The starting design is a 77-residue minibinder set against the KH-like domain of the GTPase Der from Rhodopirellula baltica.

Target sequence: SRVSTGELNRILRAAIEQHPPAMYQGRRPKIFYATQVSTEPPTVVVMCSDPKALTHDYQRYLIGWMRDHLPFGEVPIKLYMQQRS

Starting binder: QYLSESERIRLLIEAADRVSELLAQLEEKAMQEVLDKVPNVPINVSQNKHLTEAQIRSLLNEAVREVRALVEAKKAQ

Backbone model:
């Protein structure tokens, strides 16, 4: 399955608004942009300020949110957190 | 030359980084409007396993140029 870049980013923004990531070392990590890079399995790259601050638990939250709101079905979803240069 | 899946994903990540830098010039509302117009080039690249590295880089550079044009248009508004 695939999703438009616009819809992906709207859904992820809603997830962040509902449950923002925790502060890390005095700063809240920021998620800038996401794009789908594969369909089998659905694979999403997230550009962010600090991948270390986006914990495994927070990534599970994002994956669950994506599963609930996007047409990825019941297959595993791969998520790559990448630091923006 | 043909790239492995992991090598293709790395190129897609590099392009995403360049796109993210361009989008950083916009406020969130304007950024979302640009994102609604961006074609899904990463998926098109991913689905075509017969593309060479040079062809992938050319498609990704073109996609980045399109995002730049959209960002510049938003800045002019």
């Amino acid at each position: 399955s695939r999703v438009s870049t616009g819809e992906l980013n709207r859904i992820l923004r809603a997830a962040i608004e509902q449950h923002p990531p925790a502060m890390y070392q005095g700063r809240r990590p920021k998620i800038f942009y996401a794009t789908q890079v594969s369909t089998e399995p659905p694979t999403v790259v997230v550009m962010c300020s600090d991948p270390k601050a986006l914990t495994h638990d927070y990534q599970r939250y994002l994956i669950g949110w994506m599963r609930d709101h996007l047409p990825f079905g019941e297959v595993p979803i791969k998520l790559y957190m990448q630091q923006r240069s | 030359q043909y790239l492995s899946e992991s090598e293709r994903i790395r190129l897609l990540i590099e392009a995403a980084d360049r796109v993210s830098e361009l989008l950083a010039q916009l406020e969130e509302k304007a950024m979302q409007e640009v994102l609604d117009k961006v074609p899904n080039v990463p998926i098109n690249v991913s689905q075509n396993k017969h593309l060479t590295e040079a062809q992938i880089r050319s498609l990704l550079n073109e996609a980045v140029r399109e995002v730049r044009a959209l960002v510049e248009a938003k800045k002019a508004q």

The binder's first helix lies across the target's strands at Y33, V37, V45 and M47. Its second helix meets target R10 and R13, and the following loop runs beside target R2 and Q36 to T39. All structures and binding outcomes here are computed, not measured. Each round mutates the baseline, the best binder so far.

Round 1. Binder S20, in the first helix, rests against target Y33, M47 and R84. What does S20A do?

Prediction: The mutant is expected to be a stronger binder and becomes the baseline. Alanine keeps the contacts with target M47 and R84, and this partly nonpolar site probably suits a methyl group better than a hydroxyl.

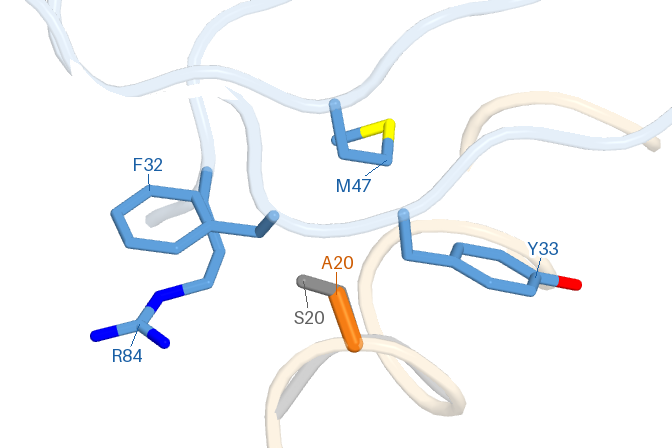
S20A beside target F32, Y33, M47 and R84, with the old side chain gray, the new one orange and target residues blue. In every panel, a dashed line is a polar contact in that particular model; only those that persist from model to model count as bonds in the text.

Round 2. Binder E21 grazes target R84, and loop residue S46 hydrogen-bonds to the backbone of target V37. How does E21N+S46K fare?

Prediction: Expected binding is about the same, so the baseline stays. N21 hydrogen-bonds to target R84 and S85, while K46 trades the backbone bond for contact with target E40. Gains and losses may cancel.

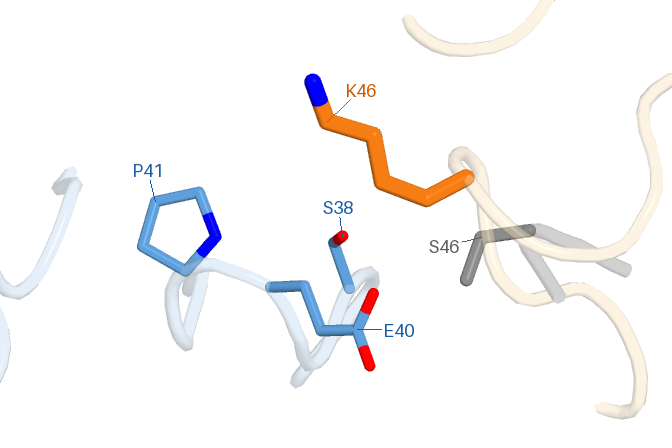
S46K near target S38, E40 and P41, with the old binder overlaid on the new pose.

Round 3. Binder D36, in the second helix, forms a salt bridge with target R10. What if it changes too, in E21N+D36E+S46K?

Prediction: No real change in binding is predicted, and the baseline holds. N21 and K46 repeat their contacts. The longer E36 keeps the bridge and leans on target R10, but two binder hydrogen bonds to target G6 disappear, perhaps offsetting that.

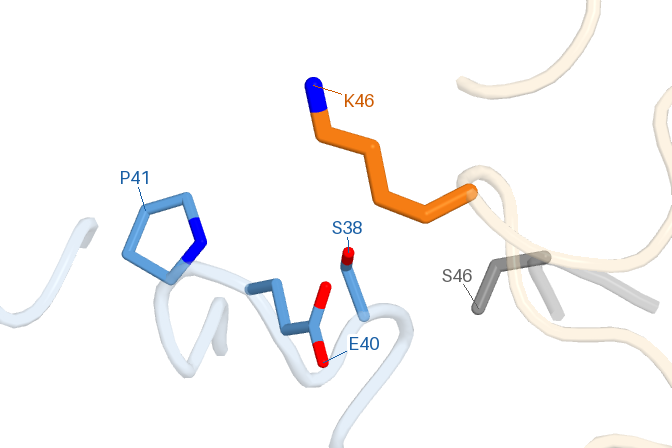
S46K in overlay, with target S38, E40 and P41.

Round 4. In the binder's loop, S46 hydrogen-bonds to target V37, and Q47 to target R2. What follows from S46K+Q47K?

Prediction: The pair is predicted to diminish binding and is dropped. Both lysines only brush the target's S38 to P41 stretch, probably too little to repay the lost hydrogen bonds.

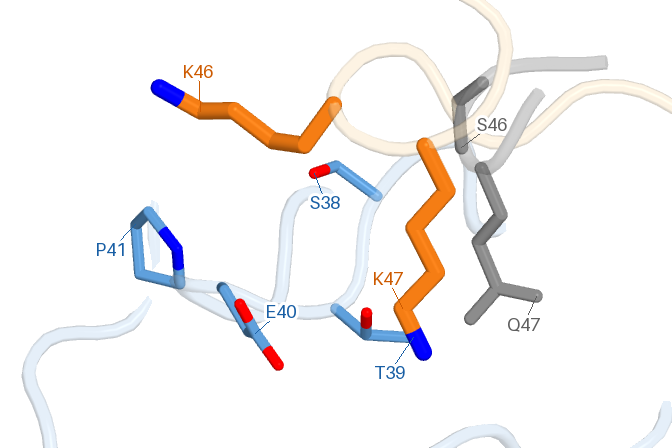
S46K+Q47K in overlay, with target S38, T39, E40 and P41.

Round 5. Binder I9 touches target Y80, I43 nestles against target R2 and Q36 to T39, and Q47 bonds to target R2. What about I9W+I43F+Q47L?

Prediction: Computed binding stays roughly level, and nothing is kept. W9 spreads over target V37, T43, V45 and Y80, whereas F43 hardly reaches the target and L47 has no lasting contact. Extra helix packing may balance a looser loop.

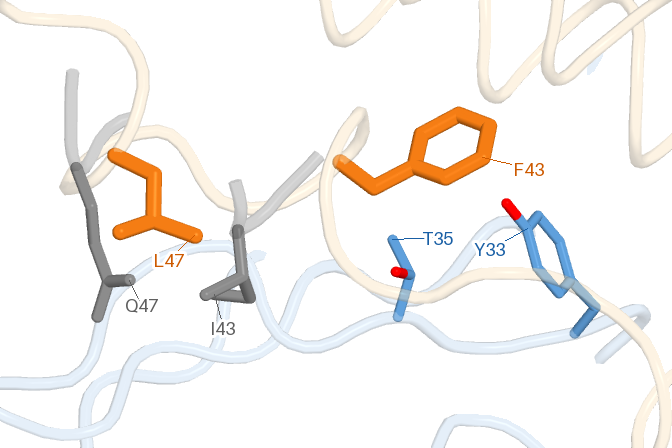
I43F+Q47L in overlay, with target Y33 and T35.

Round 6. What happens when Q47K alone replaces the glutamine that bonds to target R2?

Prediction: The mutant is expected to bind about as well as the baseline, which remains. K47 puts a positive charge near target R2 at little apparent cost, suggesting that round 4's decline needed both lysines.

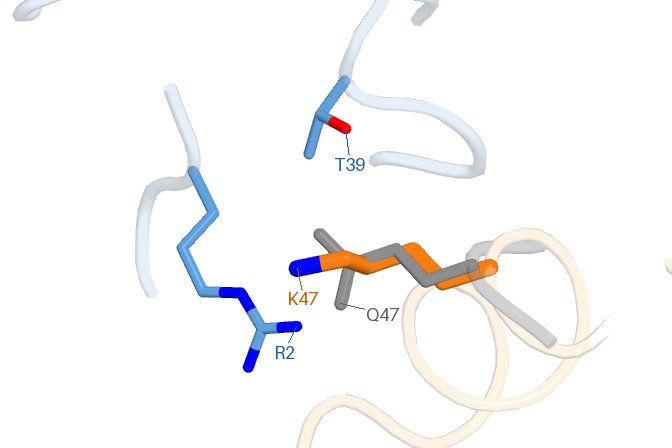
Q47K beside target R2 and T39.

Round 7. Binder A20 sits against target M47 and R84. What is the effect of A20Y?

Prediction: This is expected to be a far weaker binder and is discarded. Tyrosine reaches target F32, Y33 and R84, but binder A16 loses target M47, and binder D17 loses its hydrogen bonds to target S85. The bulky ring probably pushes the helix out of place.

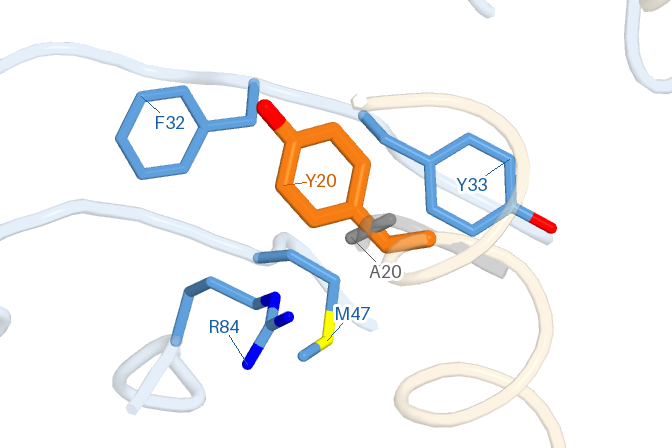
A20Y among target F32, Y33, M47 and R84.

Round 8. Binder M31 skims target R13 and F32, and N44 lightly touches target R2. How does M31K+N44D compare?

Prediction: The pair is predicted to boost binding slightly and joins the baseline. D44 settles against target S38 and hydrogen-bonds to target T39, while K31 only grazes target F32. The loop contacts may outweigh binder E28's lost salt bridge to target R13, though neither mutation is tested alone.

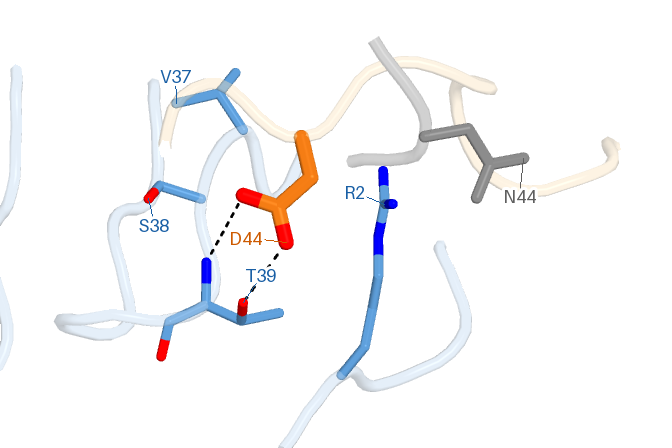
N44D in overlay, with target R2, V37, S38 and T39.

Round 9. Binder D17 touches target M47 and hydrogen-bonds twice to target S85, while E21 grazes target R84. What does D17M+E21Y do?

Prediction: A weaker binder is expected, so the baseline stands. M17 retains only target M47, and Y21 scarcely meets target R84. Methionine's inability to replace aspartate's hydrogen bonds is a plausible cause.

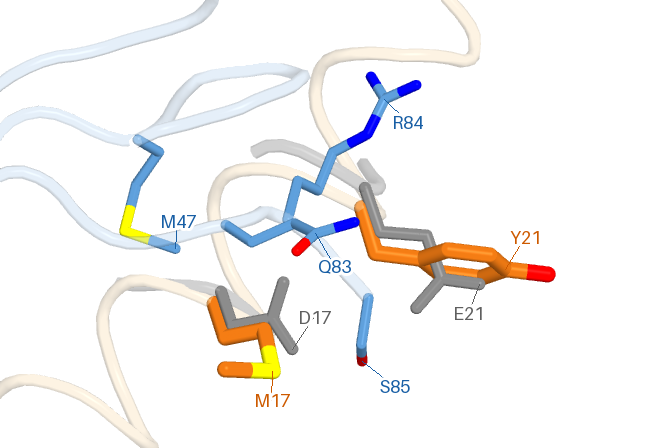
D17M+E21Y beside target M47, Q83, R84 and S85.

Round 10. Binder A16 lies against target Y33 and M47, and N40 bonds to the backbone of target T5. What comes of A16N+N40S?

Prediction: These mutations are predicted to diminish binding and are set aside. N16 hydrogen-bonds to target Y33 and T35, and S40 touches target R2, but binder A20 loses target Y33 and M47. A larger, polar residue at 16 may disturb the helix's close fit.

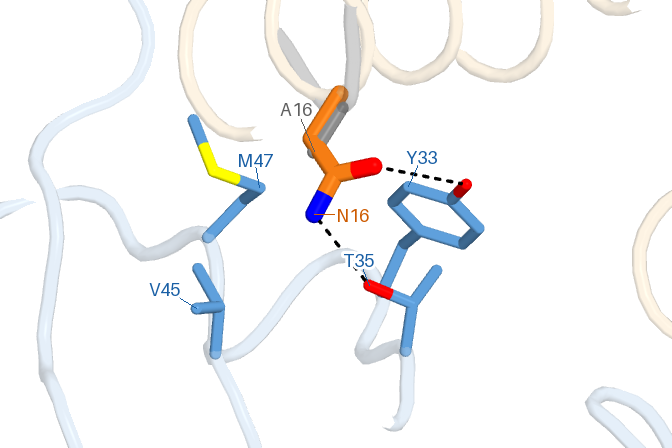
A16N among target Y33, T35, V45 and M47.

Round 11. N40Q lengthens the binder side chain that bonds to target T5. What results?

Prediction: Modelled binding is essentially unchanged, and the baseline is retained. Q40 touches target R2 instead, and binder D44 gains a salt bridge to that arginine, so the original bond seems replaceable.

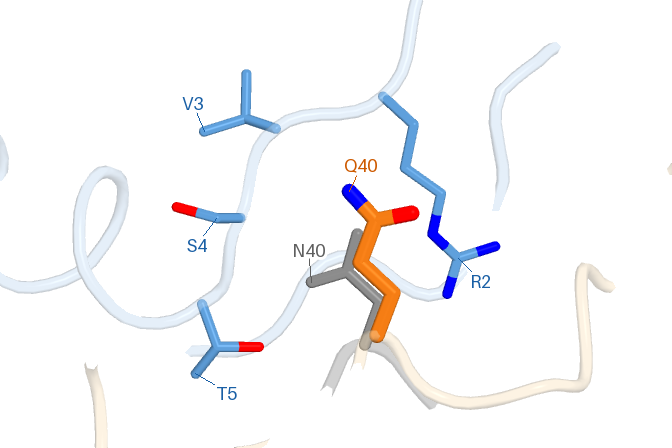
N40Q beside target R2, V3, S4 and T5.

Round 12. Binder V19 contacts target Y33, and N40 bonds to target T5. How does V19F+N40D fare?

Prediction: The mutant is expected to be a weaker binder and is not kept. F19 still meets target Y33, but binder A20 no longer does, and D40 merely brushes target S4. Crowding by the ring or the loop's new charge could be responsible.

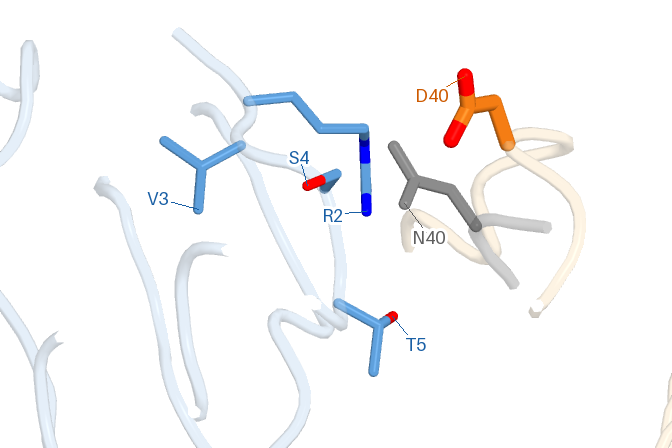
N40D beside target R2, V3, S4 and T5.

Round 13. Binder I13 covers target V45 and Q82, A20 meets target Y33, M47 and R84, and E21 grazes that arginine. What about I13S+A20D+E21D?

Prediction: The trio is predicted to diminish binding, leaving the baseline in place. D20 forms a salt bridge with target R84, but S13 makes only faint contact and D21 nothing steady. Lost nonpolar packing and a charge beside target M47 may both contribute.

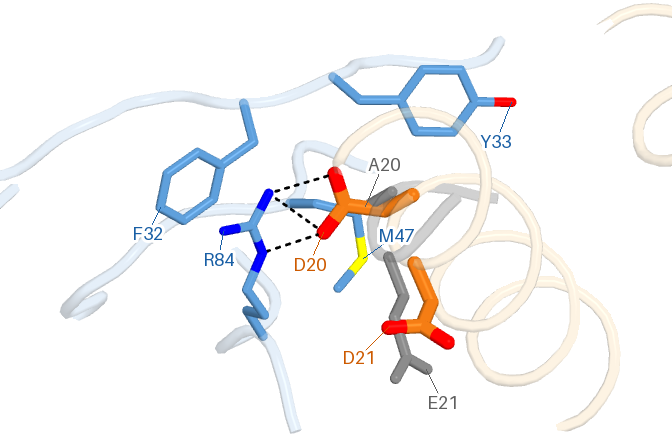
A20D+E21D near target F32, Y33, M47 and R84.

Round 14. Binder I9 now only skims target Y80, E21 grazes target R84, and A63, in the third helix, has no stable target contact. What does I9L+E21N+A63F do?

Prediction: A stronger binder is expected, and it becomes the baseline. L9 rests on target Y80, N21 contacts target R84 and bonds to the backbone of target S85, and F63 brushes target Y33. The first helix may be better seated, but no single mutation can be credited.

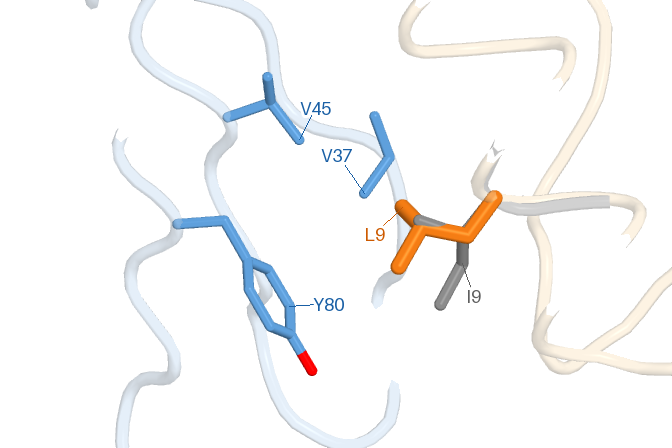
I9L beside target V37, V45 and Y80.

Round 15. Binder D36 pairs with target R10, and S46 now hydrogen-bonds to target S38. What follows from D36E+S46K?

Prediction: The pair is predicted to boost binding slightly and is carried forward. E36 adds packing to the salt bridge, K46 lies against target E40 and P41, and the binder's loop gains hydrogen bonds to target V3 and T5. With E21N, these mutations were neutral in round 3, so the benefit seems to depend on other residues; the contacts do not settle how.

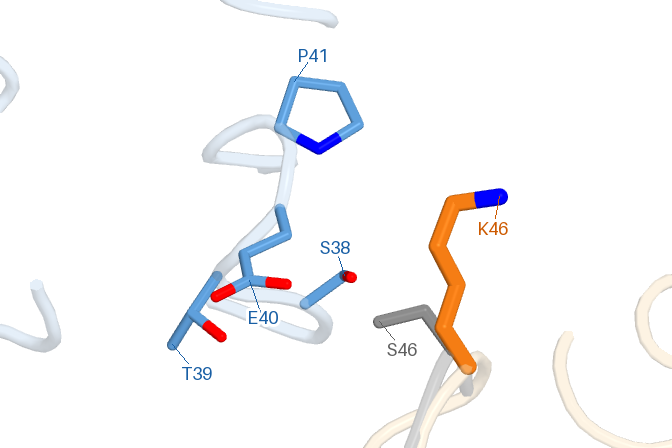
S46K beside target S38, T39, E40 and P41.

The best design overall carries I9L+S20A+E21N+M31K+D36E+N44D+S46K+A63F and is expected to be a far stronger binder than the start.

Final binder: QYLSESERLRLLIEAADRVANLLAQLEEKAKQEVLEKVPNVPIDVKQNKHLTEAQIRSLLNEFVREVRALVEAKKAQ

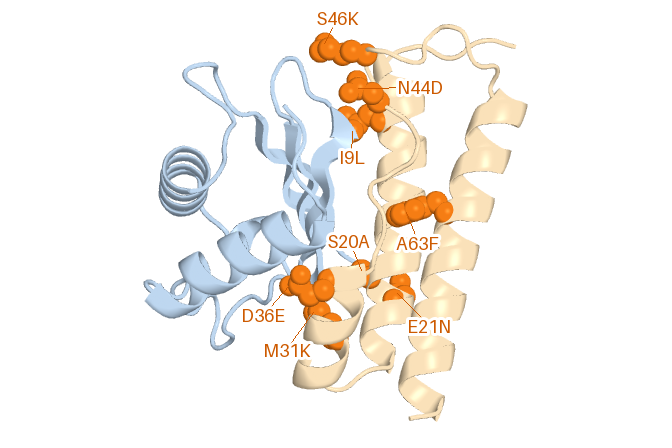
The whole final complex, with the target pale blue, the binder pale orange and side chains that differ from the start as orange spheres.

The predictions favor a first helix that fits closely against the target's strands. Nonpolar binder residues L9, L12, I13, V19 and L23 cover target Y80, V37, V45 and Y33, while small alanines at 16 and 20 face target Y33 and M47. Position 20 has the cleanest evidence: alanine ranks above serine and far above tyrosine.

Around this core, polar partners are favored. Binder D17 and N21 hydrogen-bond to the target's R84 and S85 end, and acidic binder residues E28, E36 and D44 pair with target R13, R10 and R2, respectively. Binder positions 40, 46 and 47 tolerate some change, depending on context.

The predictions argue most strongly against bulk at binder position 20. Less certainly, because the mutations came in groups, they disfavor polar residues at 13 and 16, charge at 20, a ring at 19, loss of D17's hydrogen bonds, and lysines at both 46 and 47.